User: The target is the Toprim domain of recombination protein RecR from Pelodictyon phaeoclathratiforme.

Target sequence: SVICVVESPVDMLAFEKTGHYKGLYHVLHGVISPLDGIGPDDIKVRELLLRFTMPQSPAVREVVLALNPTIEGETTALYLSKLLKPLGIHVTKIARGIP

Starting antibody Fv, with heavy (HC) and light (LC) chains each numbered sequentially: VH: QVQLVQSGAEVKKPGASVKVSCKAFGYTFTDVIIHWVRQAPGQGLEWVGWIWPKNGVTNYAQKFQGRVTMTRDTSISTAYMELSRLRSDDTAVYYCARDGEDLSKGLALVYWGQGTMVTVSS VL: DIQMTQSPSSVSASVGDRVTIACRASQSIIIFLNWYQQRPGKAPQLLIYAAKKLYSGVPSRFSGSGSGTDFTLTINSLQPEDFATYYCQQGYSLHPTFGGGTKLEIK

Structure prediction before any mutation:
Amino acid sequence: SVICVVESPVDMLAFEKTGHYKGLYHVLHGVISPLDGIGPDDIKVRELLLRFTMPQSPAVREVVLALNPTIEGETTALYLSKLLKPLGIHVTKIARGIP
Amino acid sequence: QVQLVQSGAEVKKPGASVKVSCKAFGYTFTDVIIHWVRQAPGQGLEWVGWIWPKNGVTNYAQKFQGRVTMTRDTSISTAYMELSRLRSDDTAVYYCARDGEDLSKGLALVYWGQGTMVTVSS
Amino acid sequence: DIQMTQSPSSVSASVGDRVTIACRASQSIIIFLNWYQQRPGKAPQLLIYAAKKLYSGVPSRFSGSGSGTDFTLTINSLQPEDFATYYCQQGYSLHPTFGGGTKLEIK
Repeated sequence: SVICVVESPVDMLAFEKTGHYKGLYHVLHGVISPLDGIGPDDIKVRELLLRFTMPQSPAVREVVLALNPTIEGETTALYLSKLLKPLGIHVTKIARGIP
Repeated sequence: QVQLVQSGAEVKKPGASVKVSCKAFGYTFTDVIIHWVRQAPGQGLEWVGWIWPKNGVTNYAQKFQGRVTMTRDTSISTAYMELSRLRSDDTAVYYCARDGEDLSKGLALVYWGQGTMVTVSS
Repeated sequence: DIQMTQSPSSVSASVGDRVTIACRASQSIIIFLNWYQQRPGKAPQLLIYAAKKLYSGVPSRFSGSGSGTDFTLTINSLQPEDFATYYCQQGYSLHPTFGGGTKLEIK
């Protein structure tokens, strides 16, 4: 199955309203921001990784990063990609902008 | 074919600043994080920080917060590390190193520059 | 920051020996452990990444193992060119850190 990673519950609801995603979500509750002193331990990164590394976890092999197109969102996406790909997880980034 | 070429050796007095350059060849400079690592004579490796040239975001080791500044000039594919208020225990070889381009290695130091010796003495 | 403790700090061995170097992290880093080789007077070179994967061009006598907090680098059938200092480095956090190094001396 697939997990869609978003920054906040509001973003999850916005993504749900598109109507063409039926998979699971992971809400980070923030973004990495070195300027603001916000690191991975201040958001739900560890909890995301546990979904793939715990013995009882489902066979999830794909993550969709649906983060906002900001400096902080891009930095968070880069960091998550560097951790998820070595674990054998297929990572896809999607545009969150409205046409 | 990836190559990182650093500026030459520097001799500085305590209290001064030094700026080391690292020119990148053979890949898309903006796509990949550049790390800086130092090694005092006879000592181990010490990570100083990294910069992502795409957007200029930096992270520094706590030990260097307030004294180090990492920048880049994307027009010439060059990263810089500036260390201020130098003291004798900053004497070291300073390396730049490029992270992995395919993201398969976590944060890793894949290609290394030749190193720049910075000597701080009165 | 995640502390990386490397042991032993030095080891003397003969050509053909099997050498094992240990690295321990102060908290779980999953598999995000890298090993580097540094020959005297040279920049370090990546040897192993993701705990056990050999970097391109690295001889098969090198191997890595471990996960979580405890990791091992093993050199089977030591060669003269393996005289070097070896470093582990965690790549899990935004602030990578190195172990203190292990100097391998050939008897």

Model: All structures and outcomes here come from computed predictions, not from measurements.

User: The first candidate is LC F32->V. The phenylalanine rests against target L83, P86 and L87. What happens?

Model: Computed binding goes down sharply, and the antibody cannot be placed reliably. Valine is probably too small to cover this hydrophobic patch. The starting design remains the template, the best design so far.

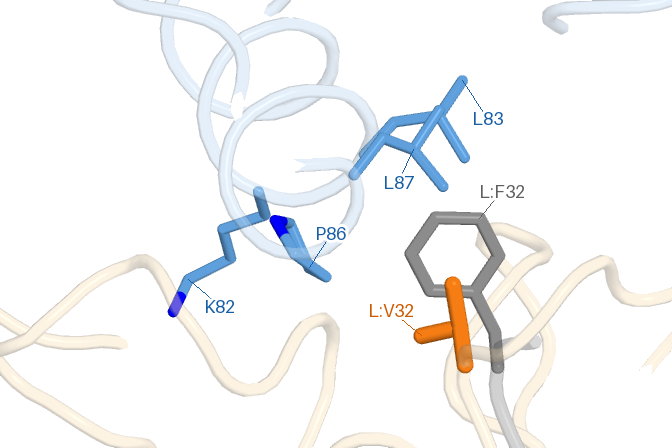
LC F32->V beside target K82, L83, P86 and L87, with the old side chain gray, the new one orange and target residues blue. Throughout, dashed lines are the polar contacts of just the one model drawn; the text counts only contacts that most of the models share.

User: What about HC D99->E? The aspartate forms a salt bridge with target K82.

Model: This replacement is expected to enhance affinity and enters the template. Glutamate keeps the bridge and also lies against K82, perhaps through its longer reach. Elsewhere, LC S28 and Y92 engage target R46, and LC K53 hydrogen-bonds to target P86, while HC V57 and L103 lose contact with target P34 and K85, respectively.

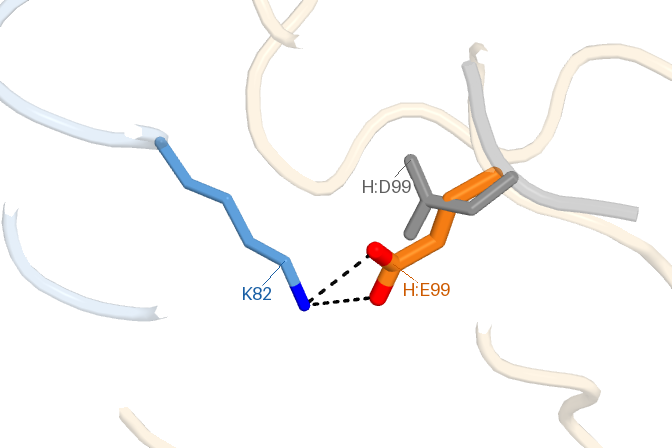
HC D99->E with target K82.

User: HC W52 lies against target E74 and L78. How does HC W52->S fare?

Model: The modelled interaction gets much weaker, with no dependable pose. Serine presumably cannot replace the broad surface that tryptophan lays on this helix.

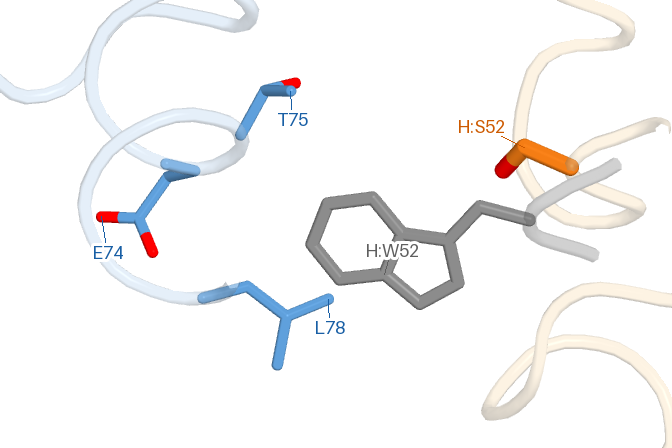
HC W52->S near target E74, T75 and L78.

User: And HC V57->T + HC E99->Q? The valine only grazes target I71, while the glutamate pairs with target K82.

Model: The pair is predicted to be very harmful and leaves the binding geometry uncertain. Losing the negative charge opposite K82 is a plausible cause, but the two effects cannot be separated.

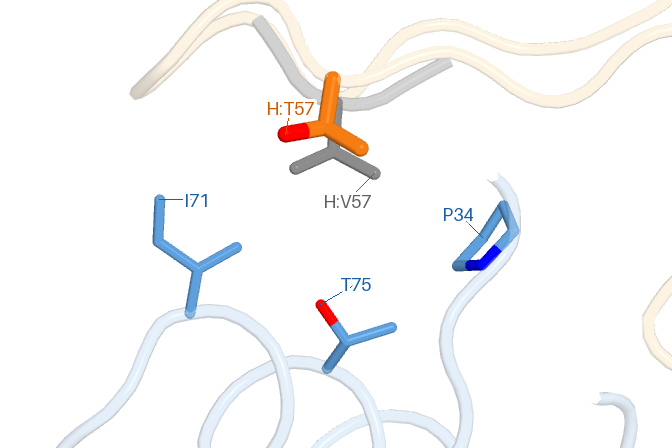
HC V57->T, overlaid on the template's pose, near target P34, I71 and T75.

User: HC N55 just brushes target I71 and E74. What does HC N55->Y do?

Model: Computed binding goes up, and the template takes the tyrosine. It settles against both residues, while HC W52 reaches target T75 and HC V57 regains target P34. The benefit could come from a shift of the loop and need not depend on the ring itself.

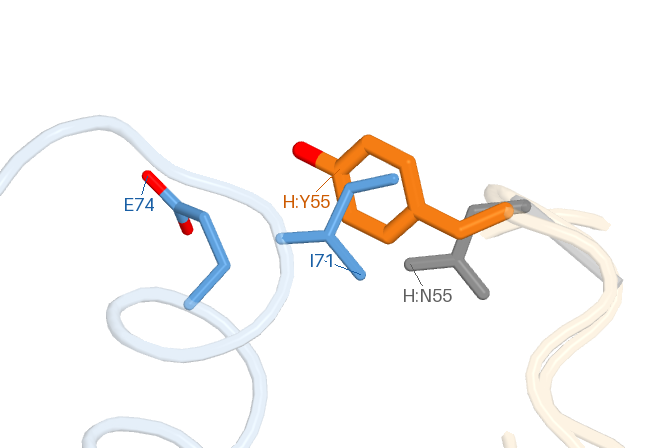
HC N55->Y beside target I71 and E74.

User: Next is LC H95->S, where the histidine has no consistent contact with the target.

Model: It is predicted to be helpful and is carried forward. Serine makes no lasting contact either, so the contacts do not explain the gain.

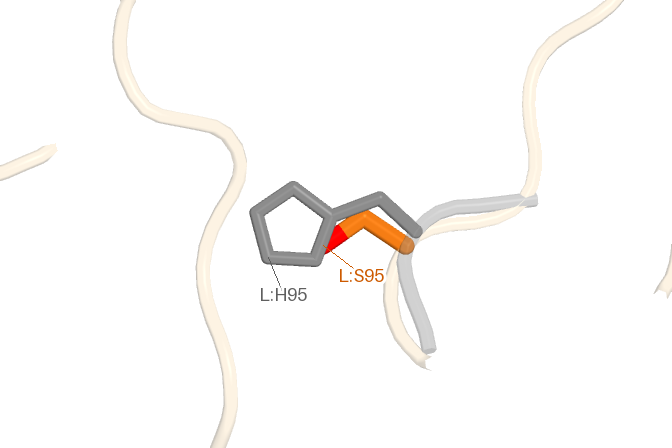
LC H95->S, with no target residue close enough to show.

User: What about LC Y92->V? This CDR-L3 tyrosine hydrogen-bonds to target D41, leans on target R46 and L83, and has a backbone hydrogen bond to target Y79.

Model: The replacement is expected to reduce affinity, so tyrosine stays. Valine keeps only the backbone bond, suggesting that the large side chain's contacts matter.

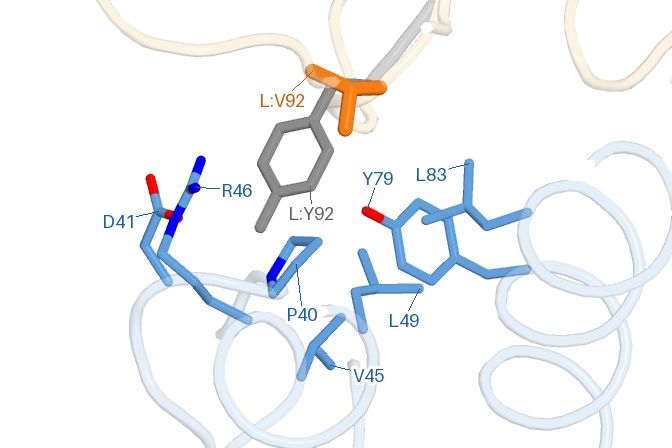
LC Y92->V among target D41, R46, L49, Y79 and L83.

User: Consider LC F32->V + LC Y92->N. Between them, these aromatic residues touch target D41, R46, Y79, L83, P86 and L87.

Model: Computed binding goes far down, and no trustworthy pose emerges. LC F32->V alone has a similar effect on the starting design, so the asparagine's share is unknown.

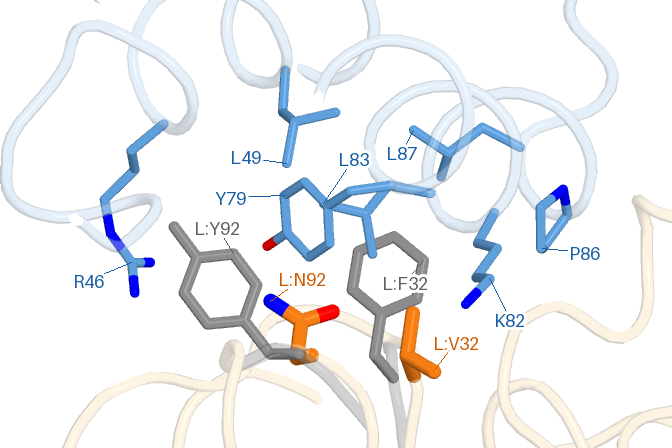
LC F32->V + LC Y92->N, overlaid on the template's pose, near target R46, Y79, L83, P86 and L87.

User: HC Y55 now sits against target I71 and E74. How does HC Y55->H compare?

Model: The modelled interaction is about as strong, and the template stands. Histidine retains I71 and hydrogen-bonds to E74, which also gains a salt bridge from HC K54. These polar contacts may offset the reduced packing.

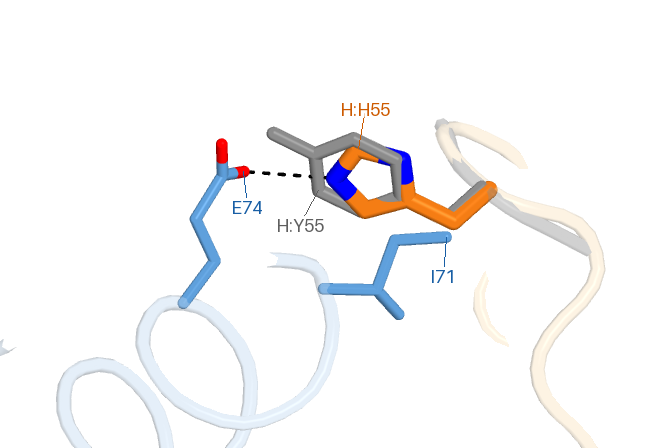
HC Y55->H with target I71 and E74.

User: And HC V57->I, where the valine touches target P34?

Model: It is predicted to be harmless but no better, so valine stays. Isoleucine keeps P34 and reaches target I71, while target E74 gains a salt bridge from HC K54 and a hydrogen bond from HC Y55. These extra contacts apparently add little.

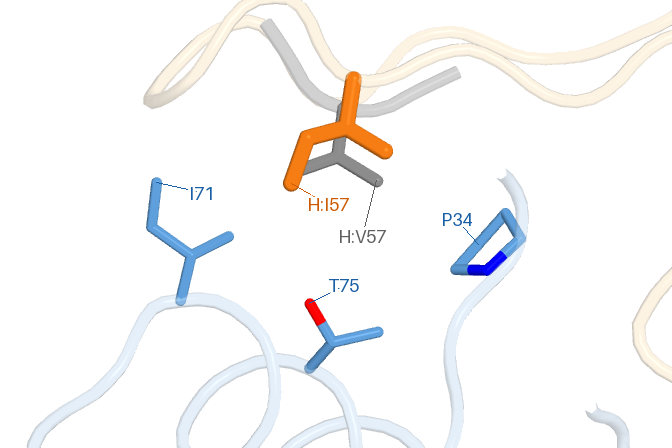
HC V57->I near target P34, I71 and T75.

User: Next comes HC N59->L + LC K53->V. The asparagine rests on target P34, and the lysine hydrogen-bonds to the backbone of target P86.

Model: The modelled interaction gets weaker, and neither replacement is kept. Leucine still meets P34, but valine has no stable target contact. The lost hydrogen bond may be responsible, though leucine could also carry a cost.

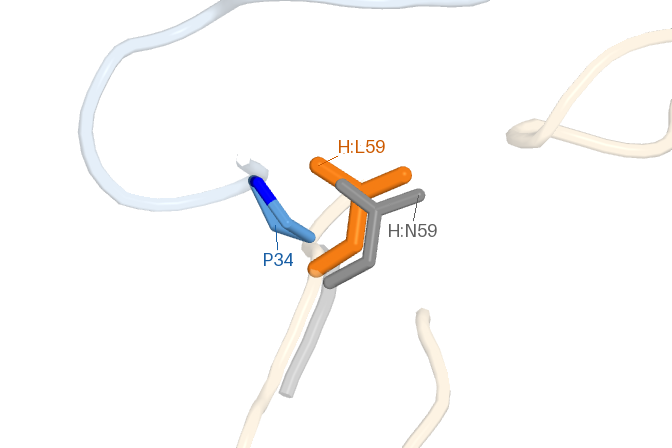
HC N59->L beside target P34.

User: What about HC G100->S + HC L107->S in CDR-H3? The glycine has no regular target contact, and the leucine lies against target K82.

Model: Together they are expected to enhance affinity, and both join the template. HC S100 makes no lasting contact, and HC S107 only skims K82. HC S104 now meets target K85 and LC I31 meets target P86, while HC E99 keeps only its salt bridge and LC K53 loses its hydrogen bond. The loop may settle differently, but neither serine can be credited alone.

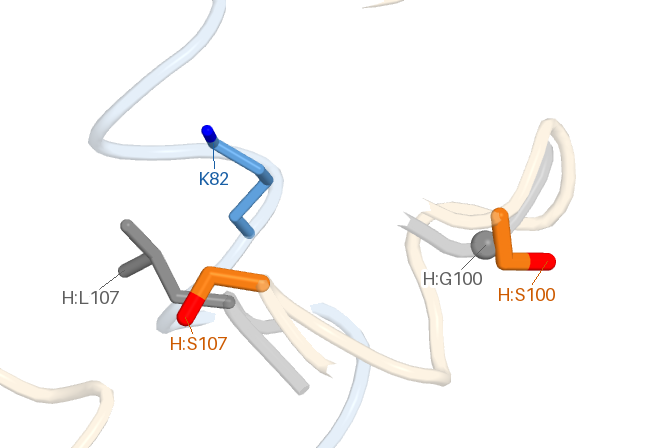
HC G100->S + HC L107->S near target K82.

User: LC F32 still covers target L83, P86 and L87. What happens with LC F32->Y?

Model: Computed binding holds roughly level, so phenylalanine remains. Tyrosine keeps L83 and P86, loses L87, and hydrogen-bonds to the L83 backbone. Either aromatic ring seems to suit this patch.

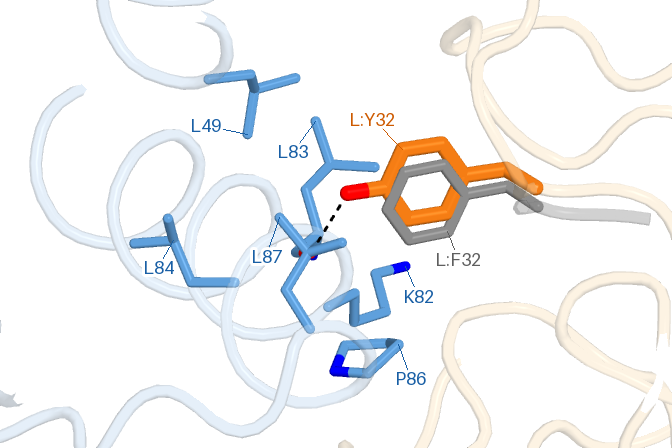
LC F32->Y beside target L83, P86 and L87.

User: LC S28 has a backbone hydrogen bond to target R46. How does LC S28->E fare?

Model: Little change in affinity is expected, and serine stays. Despite the opposite charges, glutamate scarcely reaches R46 and the backbone bond disappears, suggesting that this bond contributes little.

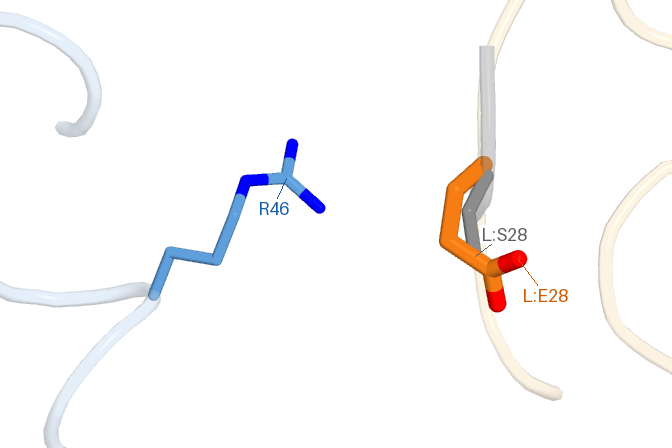
LC S28->E with target R46.

User: And LC S28->N + LC I31->L? The serine bonds to target R46, and the isoleucine touches target P86 and L87.

Model: This candidate is predicted to be harmless, without displacing the template. Asparagine preserves the backbone bond, leucine keeps only L87, and HC E99 again lies along target K82. These small changes may balance out.

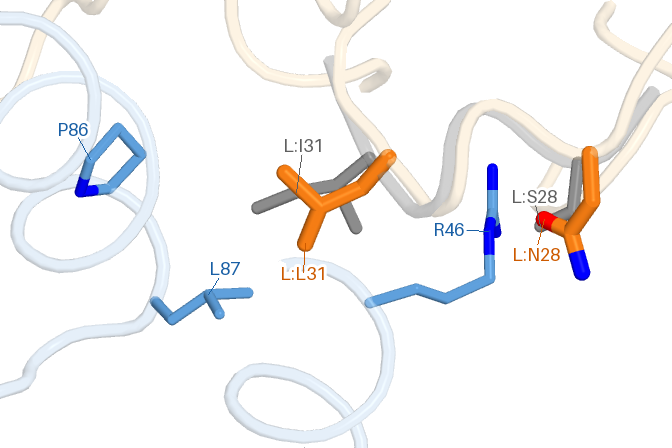
LC S28->N + LC I31->L near target R46, P86 and L87.

User: What does HC Y55->S do, given the ring's contacts with target I71 and E74?

Model: The modelled interaction stays about the same, and the template is unchanged. Serine makes no persistent contact, and LC I31 loses target P86. The ring thus seems dispensable in this template, and the contacts do not explain why serine matches it when asparagine falls short in an earlier one.

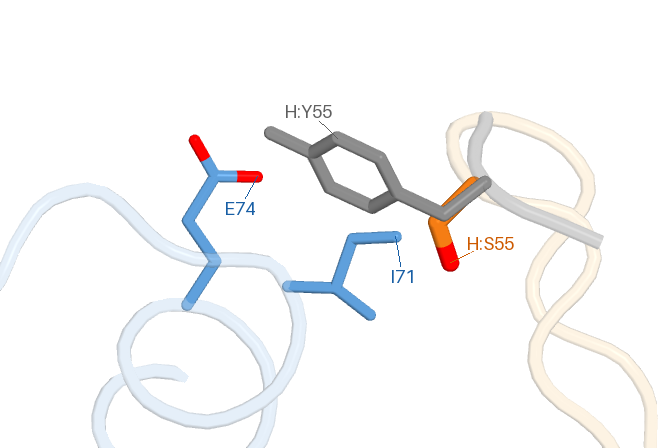
HC Y55->S beside target I71 and E74.

User: Which design is best overall?

Model: It carries HC N55->Y + HC D99->E + HC G100->S + HC L107->S + LC H95->S. Its computed binding is far above that of the start, and its interface is predicted with confidence.

Final sequence: VH: QVQLVQSGAEVKKPGASVKVSCKAFGYTFTDVIIHWVRQAPGQGLEWVGWIWPKYGVTNYAQKFQGRVTMTRDTSISTAYMELSRLRSDDTAVYYCARESEDLSKGSALVYWGQGTMVTVSS VL: DIQMTQSPSSVSASVGDRVTIACRASQSIIIFLNWYQQRPGKAPQLLIYAAKKLYSGVPSRFSGSGSGTDFTLTINSLQPEDFATYYCQQGYSLSPTFGGGTKLEIK

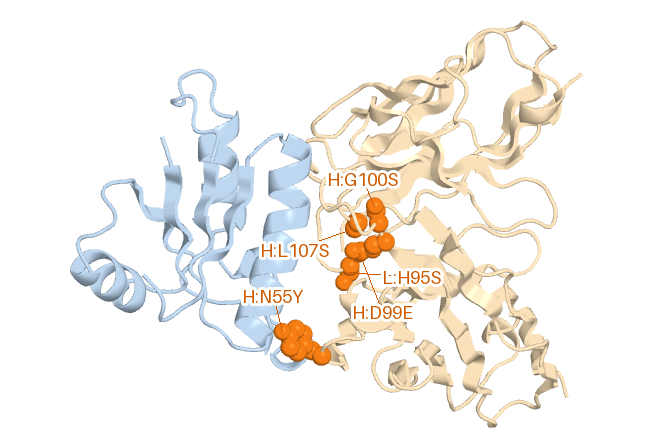
The whole final complex, with the target pale blue, the antibody pale orange and side chains that differ from the start as orange spheres.

User: What does this target want from a binder?

Model: The predictions favor large aromatic side chains against its helices: HC W52 on target E74 and L78, phenylalanine or tyrosine at LC 32 on target L83 and P86, and LC Y92 on target R46, L49 and L83. They also favor an acid at HC 99 opposite target K82, with glutamate ahead of aspartate.

Serine is favored at LC 95 and, as a pair, at HC 100 and 107, despite little direct contact. HC 55 accepts tyrosine, histidine or serine, HC 57 accepts valine or isoleucine, and LC 28 tolerates several polar residues.

The predictions argue against shrinking the three aromatic anchors. They also disfavor HC V57->T + HC E99->Q, which removes the charge facing target K82, and HC N59->L + LC K53->V, which trades two polar side chains for hydrophobic ones.